# Mutating a minibinder against a Streptomyces aminoglycoside phosphotransferase

The site on this Streptomyces aminoglycoside phosphotransferase poses a problem of mixed chemistry. Aromatic and aliphatic side chains lie among charges of both signs, spread over helices and loops. A binder has to cover the greasy surfaces while leaving nearby polar groups with a partner or access to water.

Target sequence: MRWDDLPLAARRAVEERAGQVRELEPTSSRLLAATVRTATSTVFVKGAPDDYLQVHTHNREAAVNAWLPMASPRLNWRVRTGGWDLLGYDHIDGHPADLTPGSPDLPLAARALEEVRDTPRPDVKLRHAEDRWGSWTRGGDPQLLAGDTLLHTTLAPDDILVDARAHLVGWSQATVGAAWIDPAVLILRLMDAGHTAYDADLWAREQFPAWAGAPRVAVGVFSEANSRVWNAIAEDEPARRMARAAGEWVRYWRS

Starting minibinder, 90 residues: MSKRIRKLLDENISDTFNLLVYLLIDYNVVDEDDAFEYLLILRRIFKSNAEKNPSMSPSEILKQTIKEFIKFLEKKFGGSPAFQKFVKER

A model of the two together, with the target as the first chain:
């Protein structure tokens, strides 16, 4: 997505809030997701056409933001204009988390997830794990996934920005559910980064009390449902790698 | 192939998928909280059909994609009155 592809009204709205745009570093080719540099500020801007389904994820991100811990950047403004829905966040000047074995980013990512787990359940409309993954179960009890814990549920390396600490961004799929679910999601990201299922499980047991105490049957129900989701939505090679990781995890957990 | 597929999805195809998923919401086939996953499923099927049939026209790929998507929905929701009403009226 280039800056000049936005309608004039949308460009003006960003400049009114952030200042005259000097430089734009896009992270998406179809929607607006960009670091915007001006003479006076650096802002991360997300945008979608206001009649697109992405607006539902923008609604969720905006609603949850006030409840998020220090690990997450503040949403400073939201505007609908020129047929676009636009969100402006504090910029995080960090690198995407290196989740490979032995990385110094791993303990930082774990600390950020524990900050989220310690966050009181937001009093806003969020997705529920038992409904979200429940429609993908086959015979397993979806209520085993229920809980009161705020969950990120995506945890891609680009969602974990590291400087002196880890910051969590990309809250489009914020969910409430069982406390061990985000550790289960991070395990798959570790496997995609080169960990074995065994090594990722062992590391997560050391880092996350909620994971160490997770009921085996409940994790099995989640793992099988999540594998079905990944296989259904995997349109590109990164997503197909996640589908393979999810399948490998199911086999590991059953053994 | 990624550039060709991206161009096809950036034109009228993405608008069609967006509208189709909103129809599923309006018919109560899909909860709005789950709608984005169904958009992703449409995109996956489209990309697979485009890759498998490089000589097929965009409108032919789209027709095949919608046909396969409806079969997927039938498998998942076929016992639902909401789904049957959607199929009959679309």
């Amino acid at each position: 997505m280039r800056w000049d592809d936005l309608p004039l009204a949308a460009r003006r709205a960003v400049e009114e809030r952030a200042g005259q745009v000097r430089e734009l570093e896009p992270t998406s080719s179809r929607l607006l997701a960009a670091t915007v540099r001006t003479a006076t500020s650096t802002v991360f801007v997300k945008g979608a056409p206001d009649d697109y389904l992405q607006v539902h994820t923008h609604n969720r991100e905006a609603a949850v933001n006030a409840w998020l811990p220090m690990a997450s950047p503040r949403l400073n403004w939201r505007v609908r204009t020129g047929g676009w829905d636009l969100l402006g966040y504090d910029h995080i000047d960090g690198h995407p988390a290196d989740l490979t074995p032995g990385s110094p980013d791993l303990p930082l990512a774990a600390r950020a997830l524990e900050e989220v787990r310690d966050t009181p359940r937001p009093d806003v409309k969020l997705r529920h794990a038992e409904d979200r993954w429940g429609s993908w179960t086959r015979g397993g009890d979806p209520q085993l996934l229920a809980g009161d814990t705020l969950l990120h549920t995506t945890l891609a390396p680009d969602d974990i920005l590291v400087d002196a600490r880890a910051h969590l961004v990309g809250w489009s799929q914020a969910t409430v559910g069982a406390a061990w679910i985000d550790p289960a999601v991070l395990i798959l990201r570790l496997m995609d980064a080169g960990h074995t299922a065994y090594d990722a499980d062992l590391w997560a047991r050391e880092q996350f009390p909620a994971w160490a105490g997770a009921p085996r049957v409940a994790v099995g129900v989640f793992s099988e449902a999540n594998s079905r989701v990944w296989n259904a939505i995997a349109e590109d090679e990164p997503a197909r790698r996640m589908a393979r990781a999810a399948g490998e995890w199911v086999r590991y957990w059953r053994s | 192939m990624s550039k060709r597929i991206r161009k096809l999805l950036d034109e009228n195809i993405s608008d069609t998928f967006n509208l189709l998923v909103y129809l599923l919401i309006d018919y109560n086939v899909v909860d709005e909280d789950d709608a984005f996953e169904y958009l992703l499923i449409l995109r996956r099927i489209f990309k697979s059909n485009a890759e498998k049939n490089p000589s097929m026209s965009p409108s032919e790929i789209l027709k095949q994609t919608i046909k396969e998507f409806i079969k997927f929905l039938e498998k998942k929701f076929g016992g639902s009155p909401a789904f049957q009403k959607f199929v009959k009226e679309r």

All structures and outcomes described here are computed predictions, and none was checked by experiment. Each design was made from the running best and compared with it. Mutations always refer to the binder, and target residues are marked as such.

## Design 1: L40R/K76L

L40R/K76L was predicted to improve binding. In helix 3, L40 had rested against target I233. Arginine, with its long stem and charged tip, kept that contact and added a salt bridge to target E235. In helix 4, K76L traded a hydrogen bond to the backbone of target S135 for packing against target W136. Either mutation could have supplied the gain, and both were carried forward.

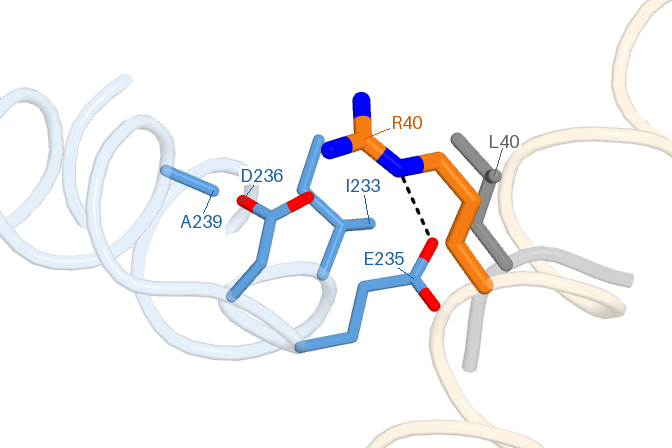
L40R, with the old side chain in gray, the new one in orange, and target I233, E235, D236 and A239 in blue. Throughout, dashed lines are the polar contacts of just the one model drawn; the text counts only contacts that most of the models share.

## Design 2: Y22L/E37H

With Y22L/E37H, predicted affinity fell sharply. Y22 in helix 2 had covered target Y52 and L53, whereas leucine reached only the latter. In helix 3, histidine stayed against target I233 but lost the salt bridge from E37 to target R127. The cost could not be assigned to either loss, and the pair was discarded.

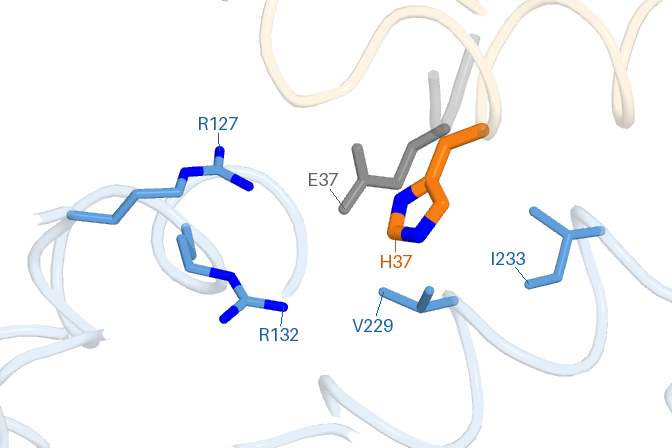
E37H beside target R127, R132, V229 and I233.

## Design 3: I41V/V87A

I41V/V87A left predicted binding about the same and was not kept. I41 in helix 3 had touched target W136, A232 and I233, and the shorter valine retained only A232. Binder Y38 came against target W136, perhaps compensating. Position 87 in helix 5 had no lasting contact with the target before or after.

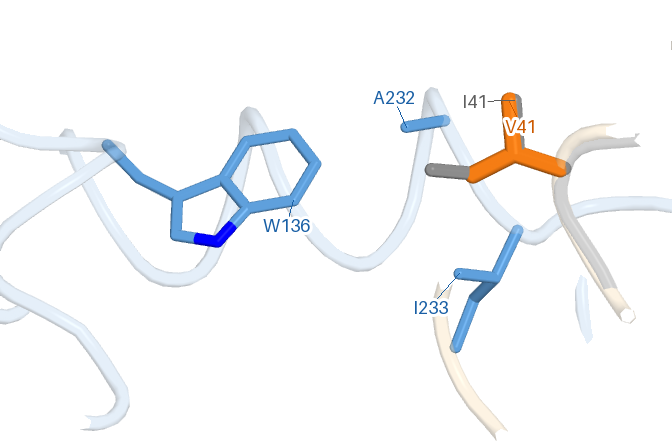
I41V with target W136, A232 and I233.

## Design 4: R44H/F72I

R44H/F72I was strongly disfavored by the calculation. R44 in helix 3 had lain against target A232 and hydrogen-bonded to its backbone. Histidine left that residue and bonded to the backbone of target A234. In helix 4, isoleucine lost the hold that F72 had on target W136 and A232. Both replacements were probably too short to cover this patch, though neither was tried alone.

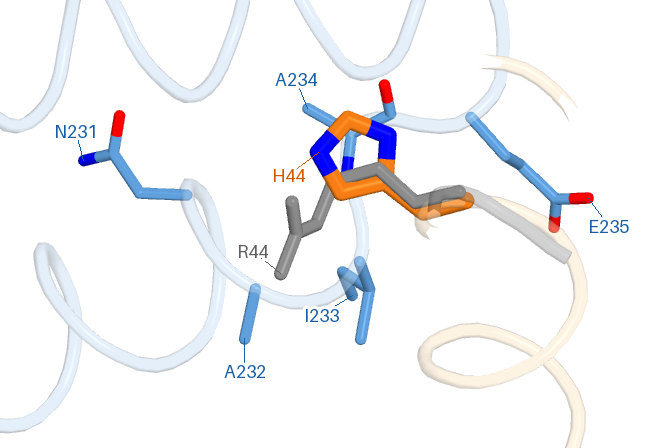
R44H alongside target residues N231 through E235.

## Design 5: Y22F/D33S

Y22F/D33S was expected to reduce affinity. D33, in the loop before helix 3, had formed a hydrogen bond with target H56 and a salt bridge with target R60. Small, neutral serine lost both while keeping its contacts with target R127. Phenylalanine at 22 held target Y52 but not L53. The missing loop charge was a plausible contributor.

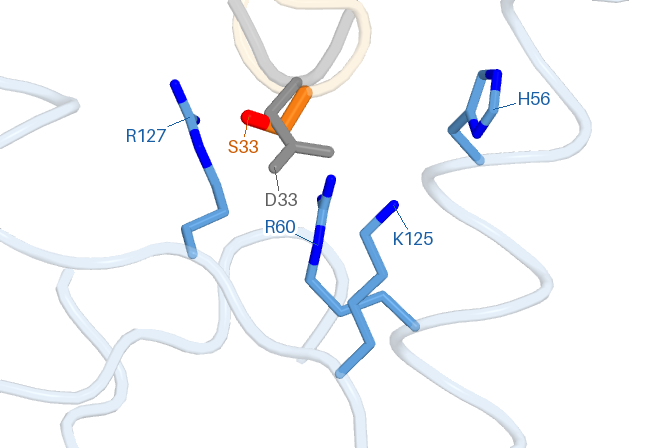
D33S among target H56, R60, K125 and R127.

## Design 6: R43D/F77M

R43D/F77M was predicted to weaken binding greatly. R43 in helix 3 had made a salt bridge with target E235, despite lying near the like charge of target R30. Aspartate hardly reached either, and placing an acid near that glutamate was probably unfavorable. In helix 4, F77 had only grazed target S135, and methionine made no stable contact.

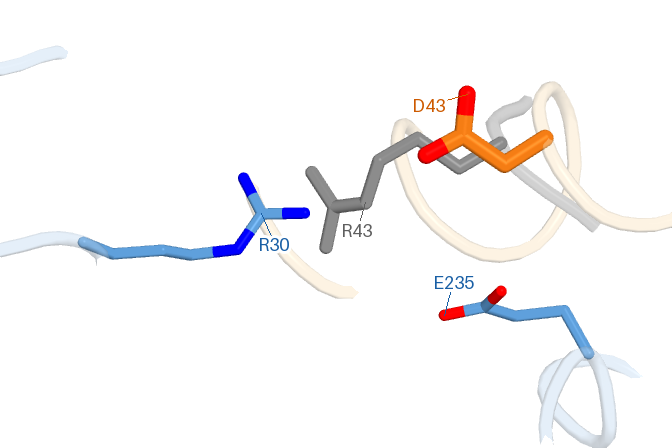
R43D with target R30 and E235.

## Design 7: D33N/A35L

D33N/A35L was predicted to impair binding. Asparagine hydrogen-bonded to target H56 and R60 but could not form a salt bridge. Leucine at 35, in helix 3, extended alanine's contact with target L53 to Q54, while binder E37 lost its bridge to target R127. As with serine, the result suggested that charge mattered at 33, although a second mutation again clouded the reading.

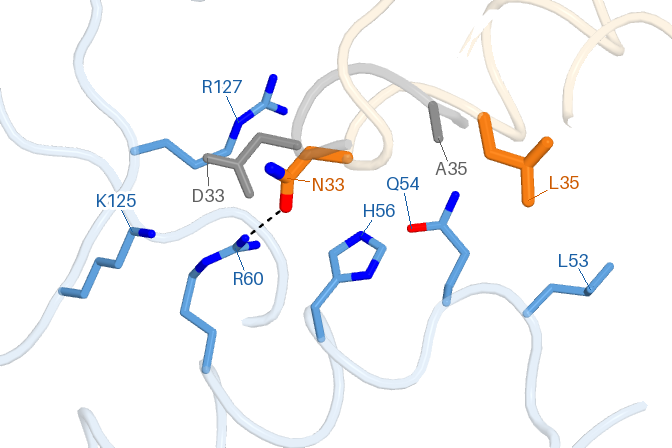
D33N/A35L with target L53, Q54, H56, R60 and R127.

## Design 8: E32I/F72Y

For E32I/F72Y, predicted affinity fell steeply. In the loop, isoleucine remained against target H56 but could not replace the hydrogen bond from E32 to target Y52. Tyrosine at 72 preserved the ring contacts with target W136 and A232. Burying its hydroxyl may have carried a cost, but the contacts alone did not explain so large a drop.

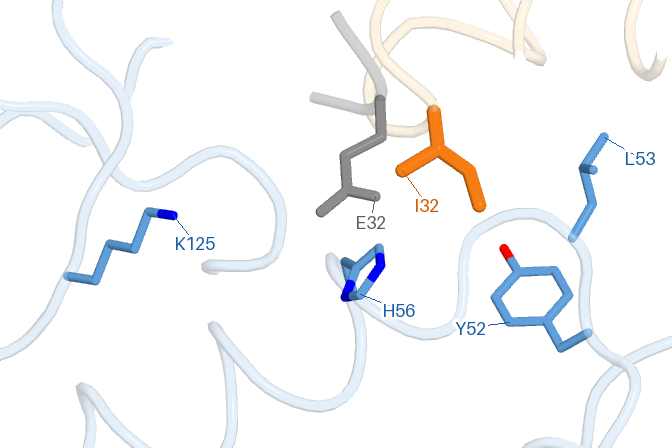
E32I near target Y52, L53, H56 and K125.

## Design 9: E32N/E37F

The calculation disfavored E32N/E37F. Asparagine exchanged the hydrogen bond to target Y52 for bonds to the backbone of target L53 and H56. Phenylalanine at 37 gave up the salt bridge and spread over target W136, V229 and I233, while binder I41 lost touch with that tryptophan. The bulky ring may have crowded its neighbors, so new contacts were no guarantee of a gain.

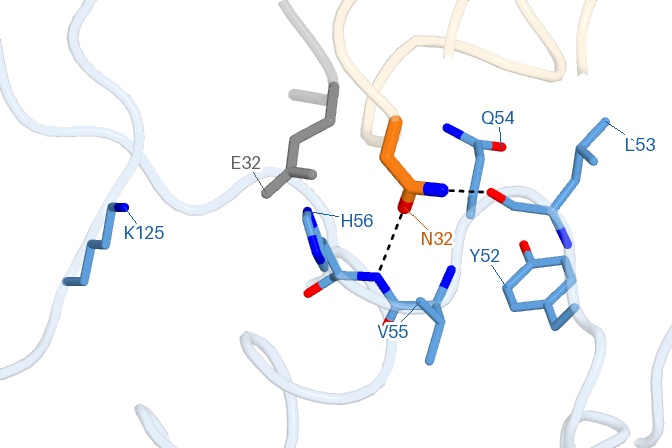
E32N with target residues Y52 through H56 and K125.

## Design 10: Y22R/I41F

Y22R/I41F was predicted to weaken binding. Arginine at 22 touched target L53 but not Y52. Although larger than isoleucine, phenylalanine at 41 met only target A232, and binder L76 came away from target W136. A poor fit of the rigid ring was one possible cause.

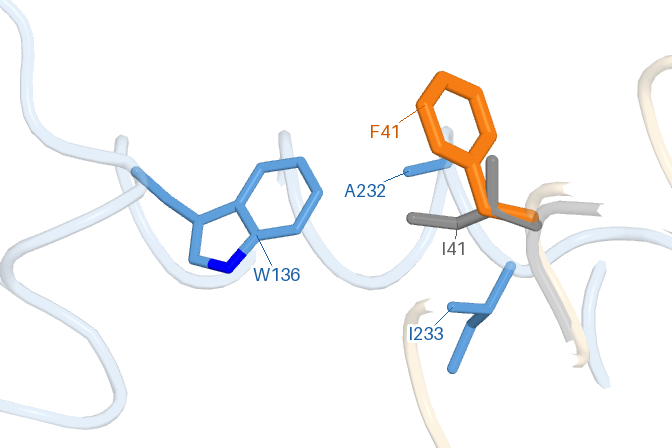
I41F beside target W136, A232 and I233.

## Design 11: E32N/R43K

E32N/R43K made little difference to predicted affinity, so design 1 remained the running best. N32 again bonded to the backbone of target L53 and H56. Lysine at 43 lay against target E235 without the salt bridge, yet kept the positive charge that aspartate had reversed. The tolerance of N32 here pointed to E37F as the likelier liability in design 9.

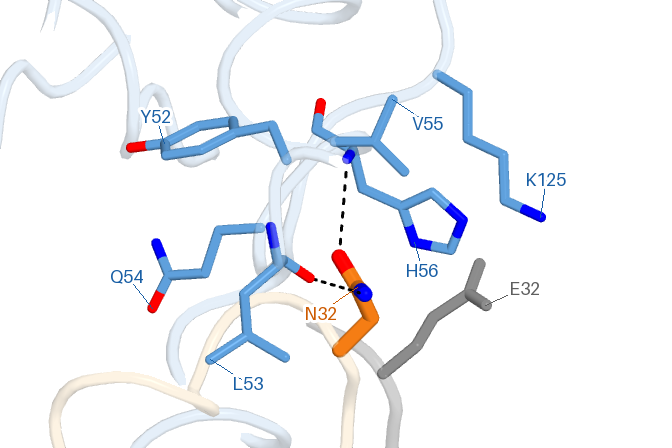
E32N near target Y52, L53, Q54 and H56.

## Design 12: Y22R/E37L

Y22R/E37L was expected to enhance affinity, and it became the running best. R22 kept contact with target L53 and let go of Y52, while binder N18 and V21 also settled against that leucine. L37 only brushed target Q54, W136, V229 and I233. Its position lost the salt bridge to target R127, and binder D31 gained one.

Leucine may have suited these largely nonpolar surroundings by avoiding both the polarity of glutamate or histidine and the bulk of phenylalanine. That remained an inference, since neither mutation was isolated. Y22R had also appeared in the disfavored design 10, and the D31 bridge in design 2, so neither ensured a gain.

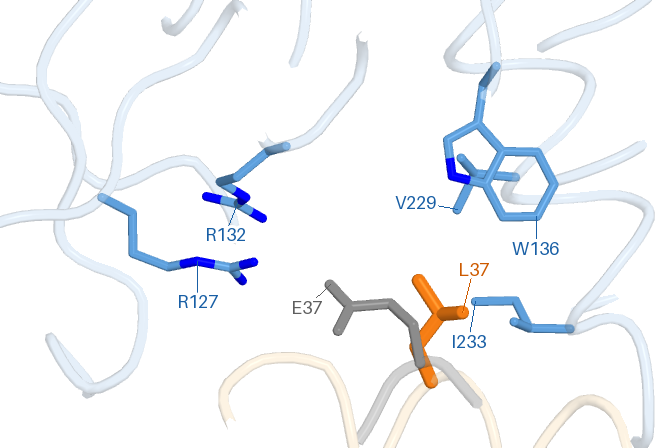
E37L among target R127, R132, W136, V229 and I233.

## Design 13: D33E/L76F

Predicted affinity fell with D33E/L76F. Glutamate kept the links to target H56 and R60, but lost the salt bridge to target R127 and the backbone-mediated bond to target Q173. Binder D31 also lost its bridge. Phenylalanine at 76 touched target S135 and W136, as leucine had. The losses suggested that side-chain length mattered at 33, as well as charge.

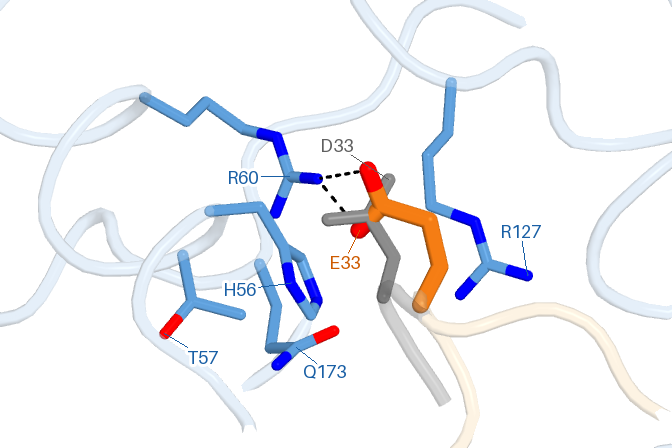
D33E with target H56, T57, R60, R127 and Q173.

## Design 14: R22K/I25T

R22K/I25T was roughly neutral in the calculation and was not carried forward. Lysine leaned on target L53 as arginine had, consistent with their similar hydrocarbon stems. I25, also in helix 2, had only skimmed that leucine, so threonine had little contact to lose.

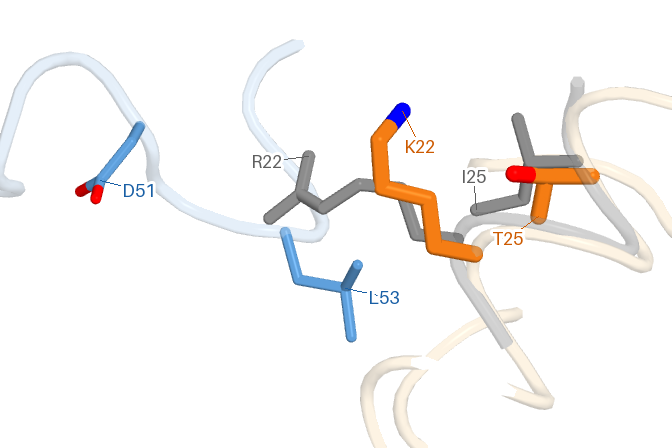
R22K/I25T beside target D51 and L53.

## Design 15: N18R/E32N

N18R/E32N left predicted affinity essentially unchanged, and the running best stood. In helix 2, arginine loosened the contact that N18 had with target L53. N32 replaced the hydrogen bond from E32 to target H56 with bonds to the backbone of target L53, V55 and H56. The two effects may have offset each other, or both may have been small.

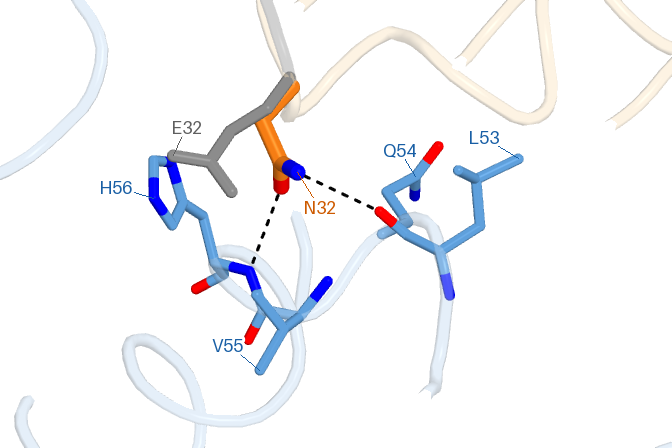
E32N with target L53, Q54, V55 and H56.

## The resulting binder

Design 12 was the best overall. It carried Y22R/E37L/L40R/K76L and was predicted to bind far better than the starting minibinder, with a confidently modelled interface.

Final sequence: MSKRIRKLLDENISDTFNLLVRLLIDYNVVDEDDAFLYLRILRRIFKSNAEKNPSMSPSEILKQTIKEFIKFLEKLFGGSPAFQKFVKER

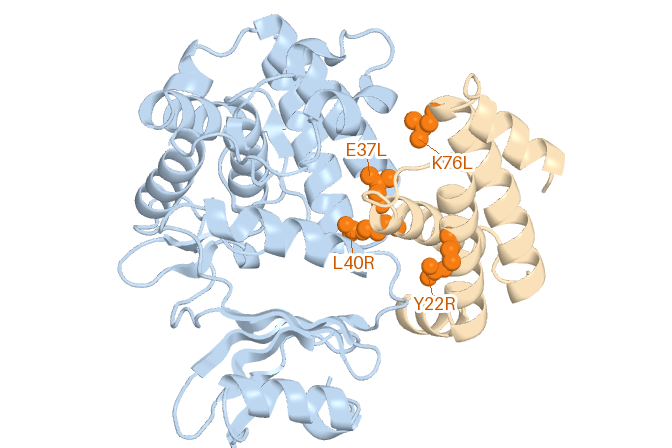
The final complex, with the target in pale blue, the binder in pale orange and the side chains that differ from the start as orange spheres.

## What this target wants from a binder

The predictions favored an acidic binder loop at positions 31 to 34, facing target H56, R60 and R127. Aspartate was preferred at 33, where designs with serine, asparagine or glutamate all fell behind. Position 32 could accommodate glutamate or asparagine, whereas the design with isoleucine fared much worse.

Along helix 3, the favored charge was positive. Binder R40, R43 and K47 paired with target E235, R40 also reached target D236, and R44 bonded to the backbone of target N231 and A232. Designs with an acid at 43 or histidine at 44 were strongly disfavored.

For nonpolar contact, the calculation favored F72 and L76 against target W136, with moderately sized aliphatic side chains at 37 and 41. Binder positions 18, 21, 22, 35 and 39 surrounded target L53, with arginine or lysine serving at 22. The predictions argued against aromatic rings at 37 and 41 and against removing the ring at 72. Because every design changed two residues, each of these preferences was inferred from paired mutations.